# Side-chain swaps in a nanobody against portal protein

The starting design was a 114-residue nanobody modelled against portal protein, possibly a single domain of it.

Target sequence: MISSLYKFLNNNPLLVQLIGQNRVFPIFTTDTSKPSLVYNAKSLKAEVSTYEILFSINIIWTNFDTILQIEKILNQLLHFADSSIFCNLDNYIFNSLNAGGTSCIYNPQDKRYEYTINYKITYKEN

Starting nanobody: QVQLVESGGGLVQAEGSLRLSCLVSGDKFSDAIMGWYRQAPGKQREFVARIMTKGAYAYADSVRGRFTISKDNSKKTLYLQMGSLQPEDTAVYYCRLEDLDDYWGQGTQVTVSS

A model of the two together, with the target as the first chain:
């Protein structure tokens, strides 16, 4: 599932237009030349046929208006306002929603914002 | 300027089929997130189907297995193939295109008779 989510974000044309090619990274990146999306996944539940993860995306950039445009696209892709909405992706069916707890810090050493959005993703294999 | 024009609605018998079309003017079609919504009389507009990227699509539970969303980039047209139609599918169907802006069509009426 995590690799499917990575490819889904990394190849999204609306995101690529704002952040450039290959700007989605696991855990950490030191490349500050362009906007970065750094993701982390945490397992919340594993039941017989379904799994639940917390998928956190940290947007790192200097321009806050660009960060808000990236957030808008991320919510279009990963915020399903209705729990009955399911997306087919590779061999998975999933629901995703913005779980709240959005946070922002400013790093004065790097002169960059770090904007974190949390998605609760429930998925199963087809 | 982006404009959306729906067509293909009409009256159909229960268990019948229809194909809705949404013609898009402008250059945003290939990269945009597109979808179909519907509004029955006295109800709120509800999600039907959405196509986000190649191989990534979503359906409401009520239409999964009966409806198919697709795009034809050469014709700049979004489709909704509706099968096994039931009276509860009766609604005005709206096309939606999302990028940094949000665009809606005017809607097309679908009426399913019992």
């Amino acid at each position: 599932m995590i690799s499917s989510l990575y490819k889904f974000l990394n190849n999204n044309p609306l995101l690529v237009q704002l952040i450039g090619q290959n700007r989605v990274f696991p855990i950490f990146t030191t490349d500050t030349s362009k906007p970065s999306l750094v993701y982390n996944a945490k397992s919340l539940k594993a039941e017989v046929s379904t799994y639940e993860i917390l998928f956190s995306i940290n947007i790192i950039w200097t321009n806050f208006d660009t960060i808000l445009q990236i957030e808008k696209i991320l919510n279009q892709l990963l915020h399903f306002a209705d729990s009955s909405i399911f997306c087919n992706l590779d061999n998975y069916i999933f629901n995703s929603l913005n779980a709240g707890g959005t946070s922002c810090i400013y790093n004065p050493q790097d002169k960059r914002y770090e904007y974190t959005i949390n998605y609760k993703i429930t998925y199963k294999e087809n | 300027q982006v404009q959306l024009v729906e067509s293909g609605g009409g009256l159909v018998q229960a268990e019948g089929s229809l194909r809705l079309s949404c013609l898009v003017s402008g250059d945003k079609f290939s990269d945009a997130i597109m979808g179909w919504y519907r509004q029955a009389p006295g109800k709120q507009r509800e999600f039907v189907a959405r196509i986000m990227t190649k191989g990534a699509y979503a359906y409401a539970d009520s239409v999964r297995g009966r409806f198919t969303i697709s795009k034809d980039n050469s014709k700049k047209t979004l489709y909704l193939q509706m099968g096994s139609l039931q009276p509860e599918d009766t609604a005005v169907y709206y096309c939606r295109l999302e990028d940094l802006d949000d665009y809606w069509g005017q809607g097309t009426q679908v009426t399913v008779s019992s």

The nanobody lay across target helices and an adjoining strand. Its CDR1 touched target Pro13, Leu14, Gln76 and Leu77, while CDR3 met the helix running through target Gln69 to Gln76. CDR2 covered target Phe8 and made backbone hydrogen bonds with Phe86 and Asn88 of the strand. Numbering is sequential along each chain and follows no antibody scheme.

All structures and binding effects here were computed, so however plausible, they remain unmeasured predictions. Each variant was made from, and compared with, the best nanobody so far, called the baseline.

## Asp31Glu and Tyr59Val

Asp31 in CDR1 rested against target Pro13, and Tyr59 in CDR2 shared a backbone hydrogen bond with target Phe86. Swapping both left predicted binding about the same, and the baseline stood. Both contacts survived, and the longer Glu31 hydrogen-bonded to target Gln17, so an added bond need not bring a net benefit.

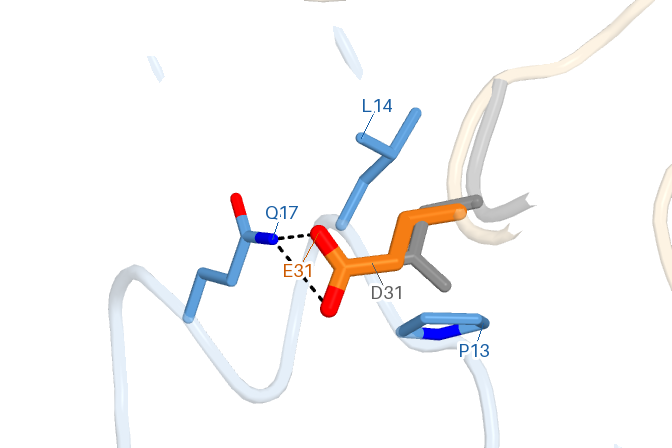
Asp31Glu, with the old side chain gray, the new one orange, and target Pro13, Leu14 and Gln17 blue. Only one of the repeated predictions is pictured each time, with dashes for its possible hydrogen bonds; some don't hold up in repeat predictions, and the text doesn't count them.

## Tyr59Ile and Asp99Phe

Tyr59 and CDR3's Asp99 bonded through their backbones to target Phe86 and Gln76, respectively. This variant was predicted to bind more weakly. Phe99 met target Leu14 and Gln17 but gave up the Gln76 bond, and packing elsewhere thinned, suggesting that the bulky ring displaced the loop.

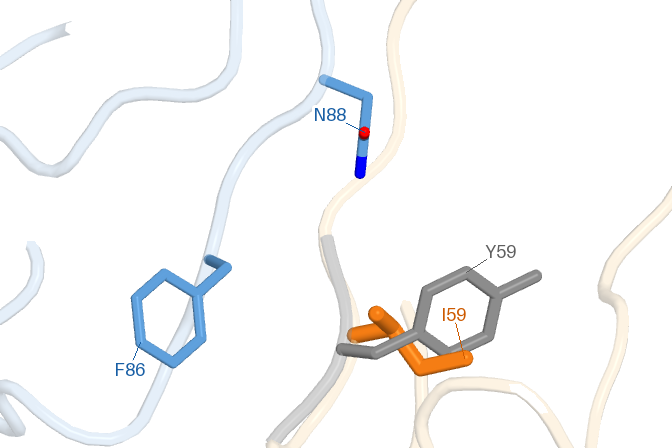
Tyr59Ile beside target Phe86 and Asn88.

## Leu100Ser and Asp101Met

In CDR3, Leu100 lay against target Gln69 and Ile73 and bonded through its backbone to Lys72, which Asp101 only grazed. The result was a predicted loss. Ser100 kept the bond but lost the packing, and Met101 found no lasting partner. Removing leucine's nonpolar cover from the helix was the likely cost.

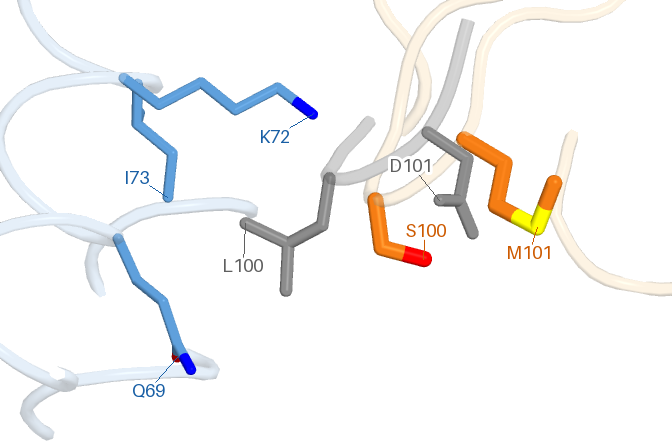
Leu100Ser and Asp101Met with target Gln69, Lys72 and Ile73.

## Ile33Val and Tyr57Phe

Ile33 in CDR1 contacted target Leu14, Gln76 and Leu77, while Tyr57 in CDR2 touched target Asn88 and paired with its backbone. The swaps were predicted to impair binding. The nanobody could not be placed reliably, so no contacts show whether the missing methyl or hydroxyl group mattered.

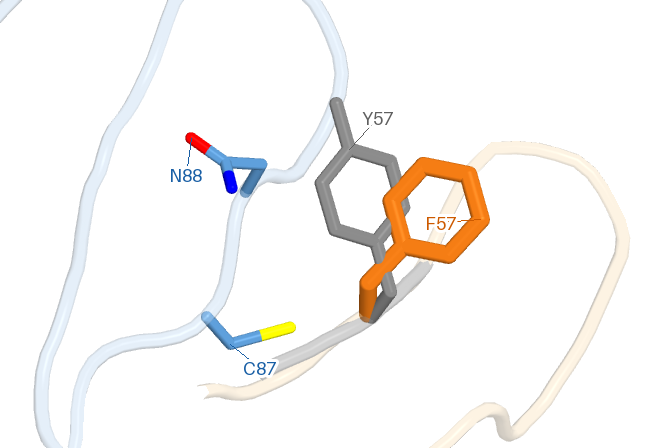
Tyr57Phe near target Cys87 and Asn88.

## Glu98Gln

Glu98 in CDR3 only brushed target Leu14 and Gln76. Its neutral counterpart was predicted to improve binding and entered the baseline. Gln98 remained peripheral, but neighbouring Asp99 now settled against target Leu14. Removing a charge may have eased the loop's approach to this nonpolar side chain.

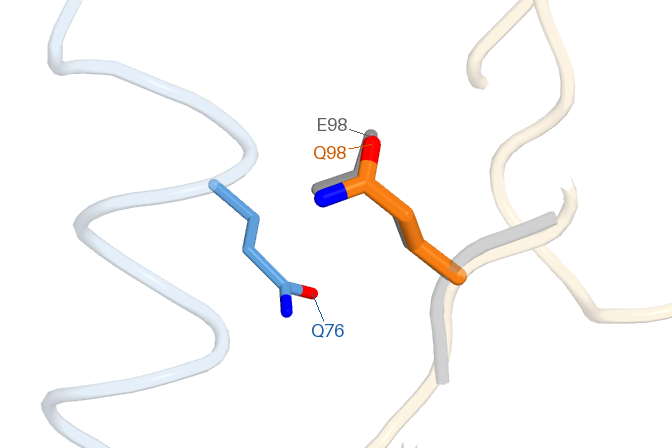
Glu98Gln beside target Gln76.

## Thr53Ala and Tyr57Thr

Thr53 in CDR2 touched target Asn12, and Tyr57 paired with target Asn88. Predicted binding weakened. Ala53 met target Pro13 instead and Thr57 kept the backbone bond, but contacts with target Phe8, Leu14 and Gln69 were lost elsewhere, perhaps because the nanobody shifted.

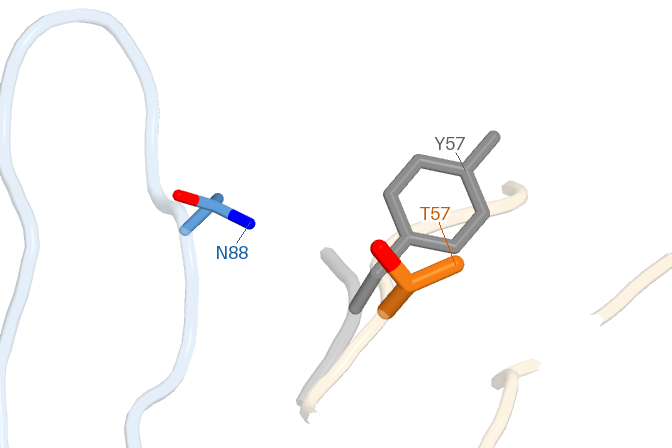
Tyr57Thr next to target Asn88.

## Thr53Leu and Gln98Asn

Thr53 sat against target Asn12, while Gln98 skimmed target Leu14 and Gln76. A large predicted loss followed. Leu53 reached target Phe8 and Asn98 pressed against target Gln76, but binder Asp99 left target Leu14. The shorter amide may have undone the earlier gain, though the contacts hardly explain so large a drop.

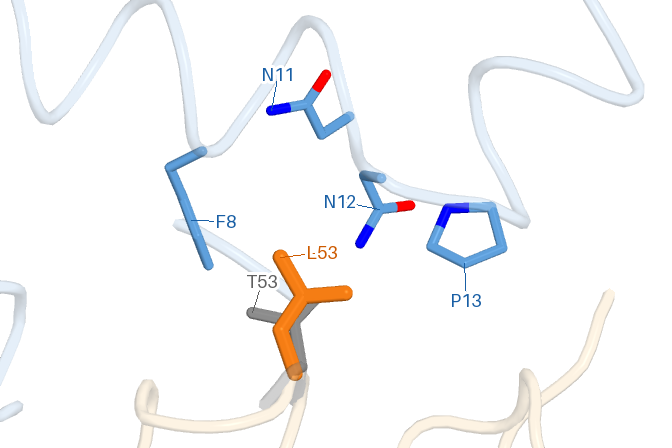
Thr53Leu among target Phe8, Asn11, Asn12 and Pro13.

## Tyr57Ser and Asp99Val

Tyr57 bonded to target Asn88, and Asp99 engaged target Leu14 and Gln76. The pair of swaps was predicted to impair binding. All those contacts persisted, leaving the result unexplained.

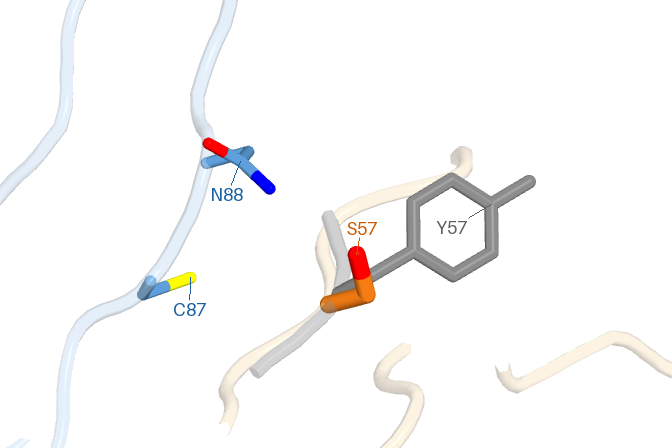
Tyr57Ser with target Cys87 and Asn88.

## Met52Trp and Ala56Asp

In CDR2, Met52 nestled among target Phe8, Leu77 and Cys87, and Ala56 also touched Phe8. This variant was predicted to bind far more weakly. No dependable arrangement emerged. Tryptophan may have crowded the hydrophobic patch, and burying aspartate's charge there would probably be costly.

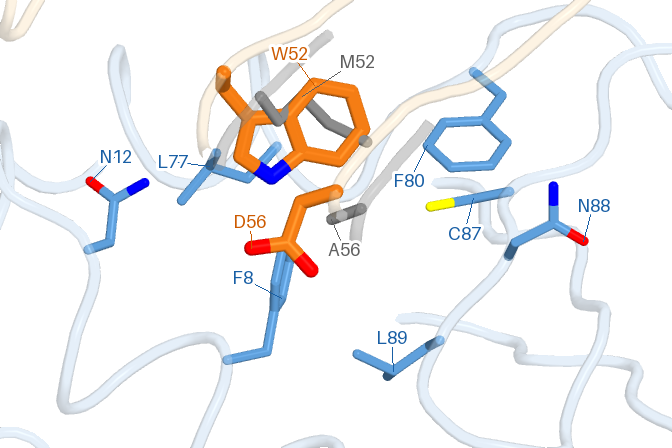
Met52Trp and Ala56Asp with target residues including Phe8, Leu77, Phe80 and Cys87.

## Thr53Val and Leu100Ile

Thr53 contacted target Asn12, and Leu100 covered target Gln69 and Ile73. Predicted binding fell sharply. Val53 moved to target Pro13, Ile100 lost both packing contacts, and binder Tyr59 lost its strand bond. Isoleucine branches closer to the backbone than leucine and may have fitted the helix poorly, although its effect was not isolated.

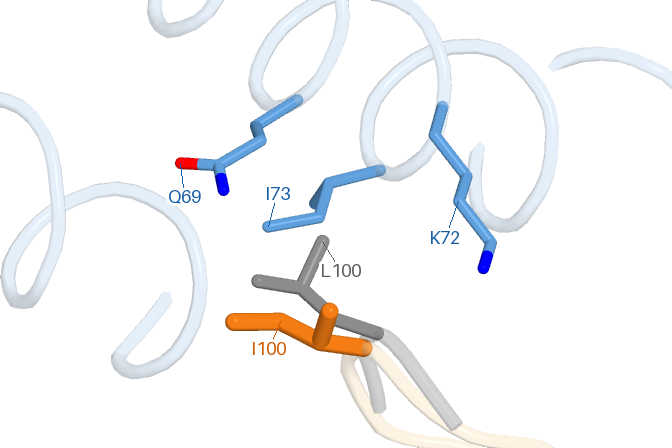
Leu100Ile beside target Gln69, Lys72 and Ile73.

## Thr53Ala and Lys54Glu

Thr53 touched target Asn12, whereas its CDR2 neighbour Lys54 had no consistent partner. The swaps gave a predicted gain, and both were carried forward. Ala53 met target Phe8, and binder Met52 and Arg64 reached target Phe80 and Ile93, respectively. Glu54 stayed free, so any benefit from the charge reversal was presumably indirect. Because Thr53Ala had also appeared in a losing pair, alanine alone cannot take the credit.

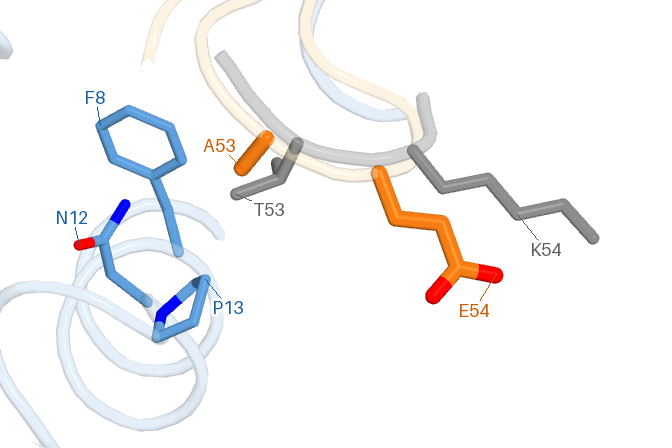
Thr53Ala and Lys54Glu near target Phe8, Asn12 and Pro13.

## Tyr59Thr and Asp99Ser

Tyr59 paired with target Phe86, while Asp99 touched target Leu14 and bonded to Gln76. Predicted binding was essentially unchanged, and the baseline was kept. Thr59 lost the strand bond and Ser99 the Leu14 contact, but new contacts from binder Arg50 to target Leu77 and Phe80 may have compensated.

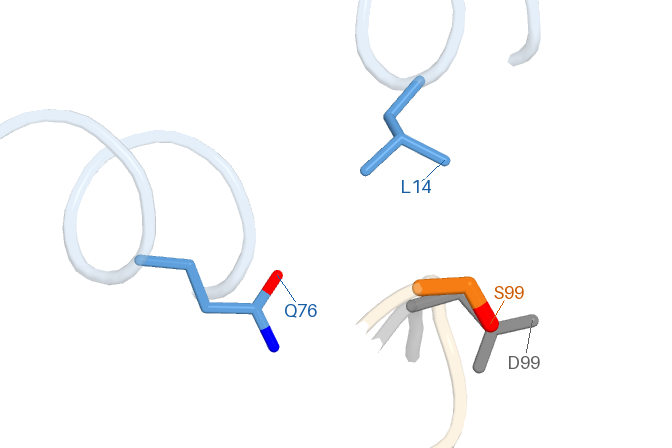
Asp99Ser with target Leu14 and Gln76.

## Ala56Leu and Tyr59Asn

Ala56 rested on target Phe8, and Tyr59 paired with target Phe86. Together the swaps were predicted to impair binding. Leu56 added target Leu89 and Phe94 and Asn59 kept the backbone bond, so the contacts offer little explanation. Asparagine's low preference for strands is one possible cause.

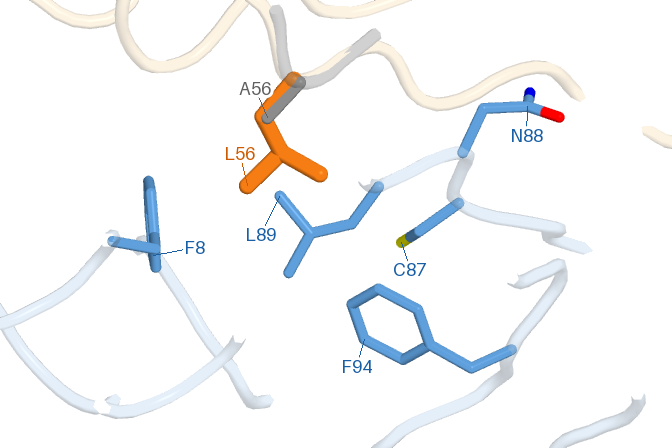
Ala56Leu with target residues including Phe8, Leu89 and Phe94.

## Ala32Ser and Tyr57Thr

Ala32 in CDR1 lightly touched target Leu14, and Tyr57 bonded to target Asn88. The predicted loss was large. Ser32 made no stable contact, and although Thr57 kept its bond, binder Asp31, Met52 and Ala56 lost target Gln17, Phe80 and Phe8, respectively. Both loops may have shifted.

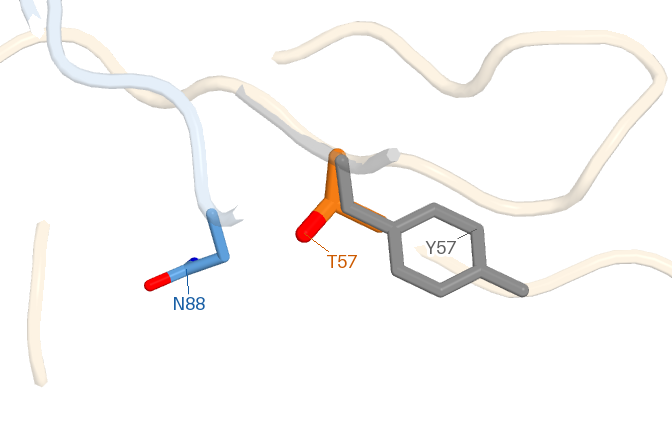
Tyr57Thr beside target Asn88.

## Met52Leu and Ala56Ile

Met52 contacted target Phe8, Leu77, Phe80 and Cys87, while Ala56 reached only Phe8. This variant was predicted to bind more tightly and became the baseline. Leu52 retained just Phe8 and Phe80, Ile56 added target Leu89, and framework Asp61 met target Phe86. The two branched, nonpolar side chains probably fitted the patch better as a pair.

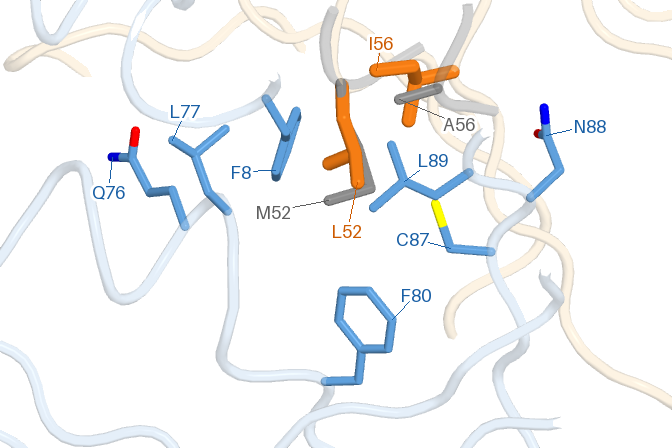
Met52Leu and Ala56Ile with target residues including Phe8, Phe80 and Leu89.

## Gly55Ile and Tyr57Gln

Gly55 and Tyr57 in CDR2 both bonded through their backbones to target Asn88. Replacing them was predicted to impair binding severely, and the modelled placement was uncertain. Glycine permits backbone angles that isoleucine resists, so the turn may have been distorted, though losing tyrosine could also have contributed.

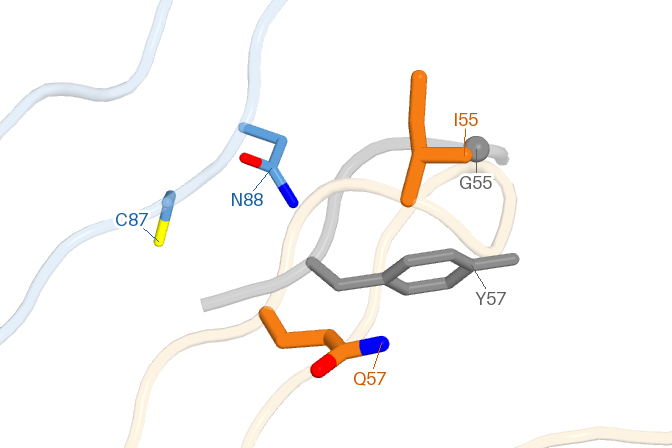
Gly55Ile and Tyr57Gln near target Cys87 and Asn88.

## Met52Leu, Thr53Ala, Lys54Glu, Ala56Ile and Glu98Gln together

The best design carried these five swaps. It was predicted to bind far more tightly than the starting nanobody, with a confidently modelled interface.

Final nanobody: QVQLVESGGGLVQAEGSLRLSCLVSGDKFSDAIMGWYRQAPGKQREFVARILAEGIYAYADSVRGRFTISKDNSKKTLYLQMGSLQPEDTAVYYCRLQDLDDYWGQGTQVTVSS

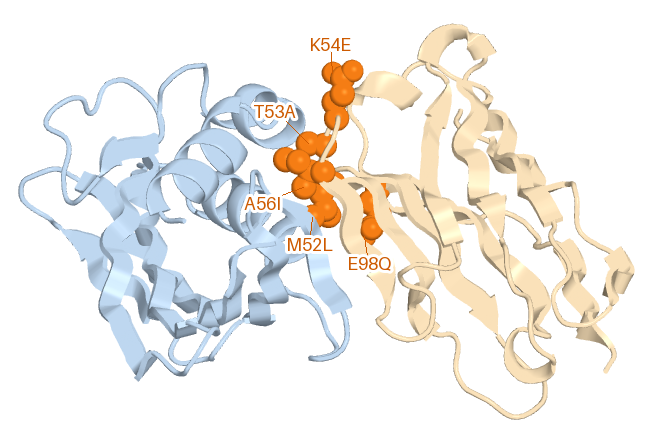
The final complex, with the target pale blue, the nanobody pale orange and the changed side chains as orange spheres.

## What this target wants from a binder

The predictions favored medium-sized nonpolar side chains at binder positions 52 and 56, facing target Phe8, Phe80 and Leu89. They also favored keeping binder Ile33 and Leu100 against the helices, with neutral glutamine at 98 and alanine at 53 paired with glutamate at 54.

Backbone hydrogen bonds from binder positions 55, 57, 59 and 61 held the target segment from Ser84 to Asn88, while binder Arg50, Asp99 and Leu100 bonded to the helix bearing target Lys72 and Gln76. Tyrosine remained the safest choice at 57, since every variant replacing it fared worse, although each carried a second swap. Positions 31, 59 and 99 tolerated some changes.

With the same caution about paired swaps, the predictions argued against great bulk or charge in the hydrophobic patch, larger nonpolar residues at 53 or 99, and replacing binder Gly55.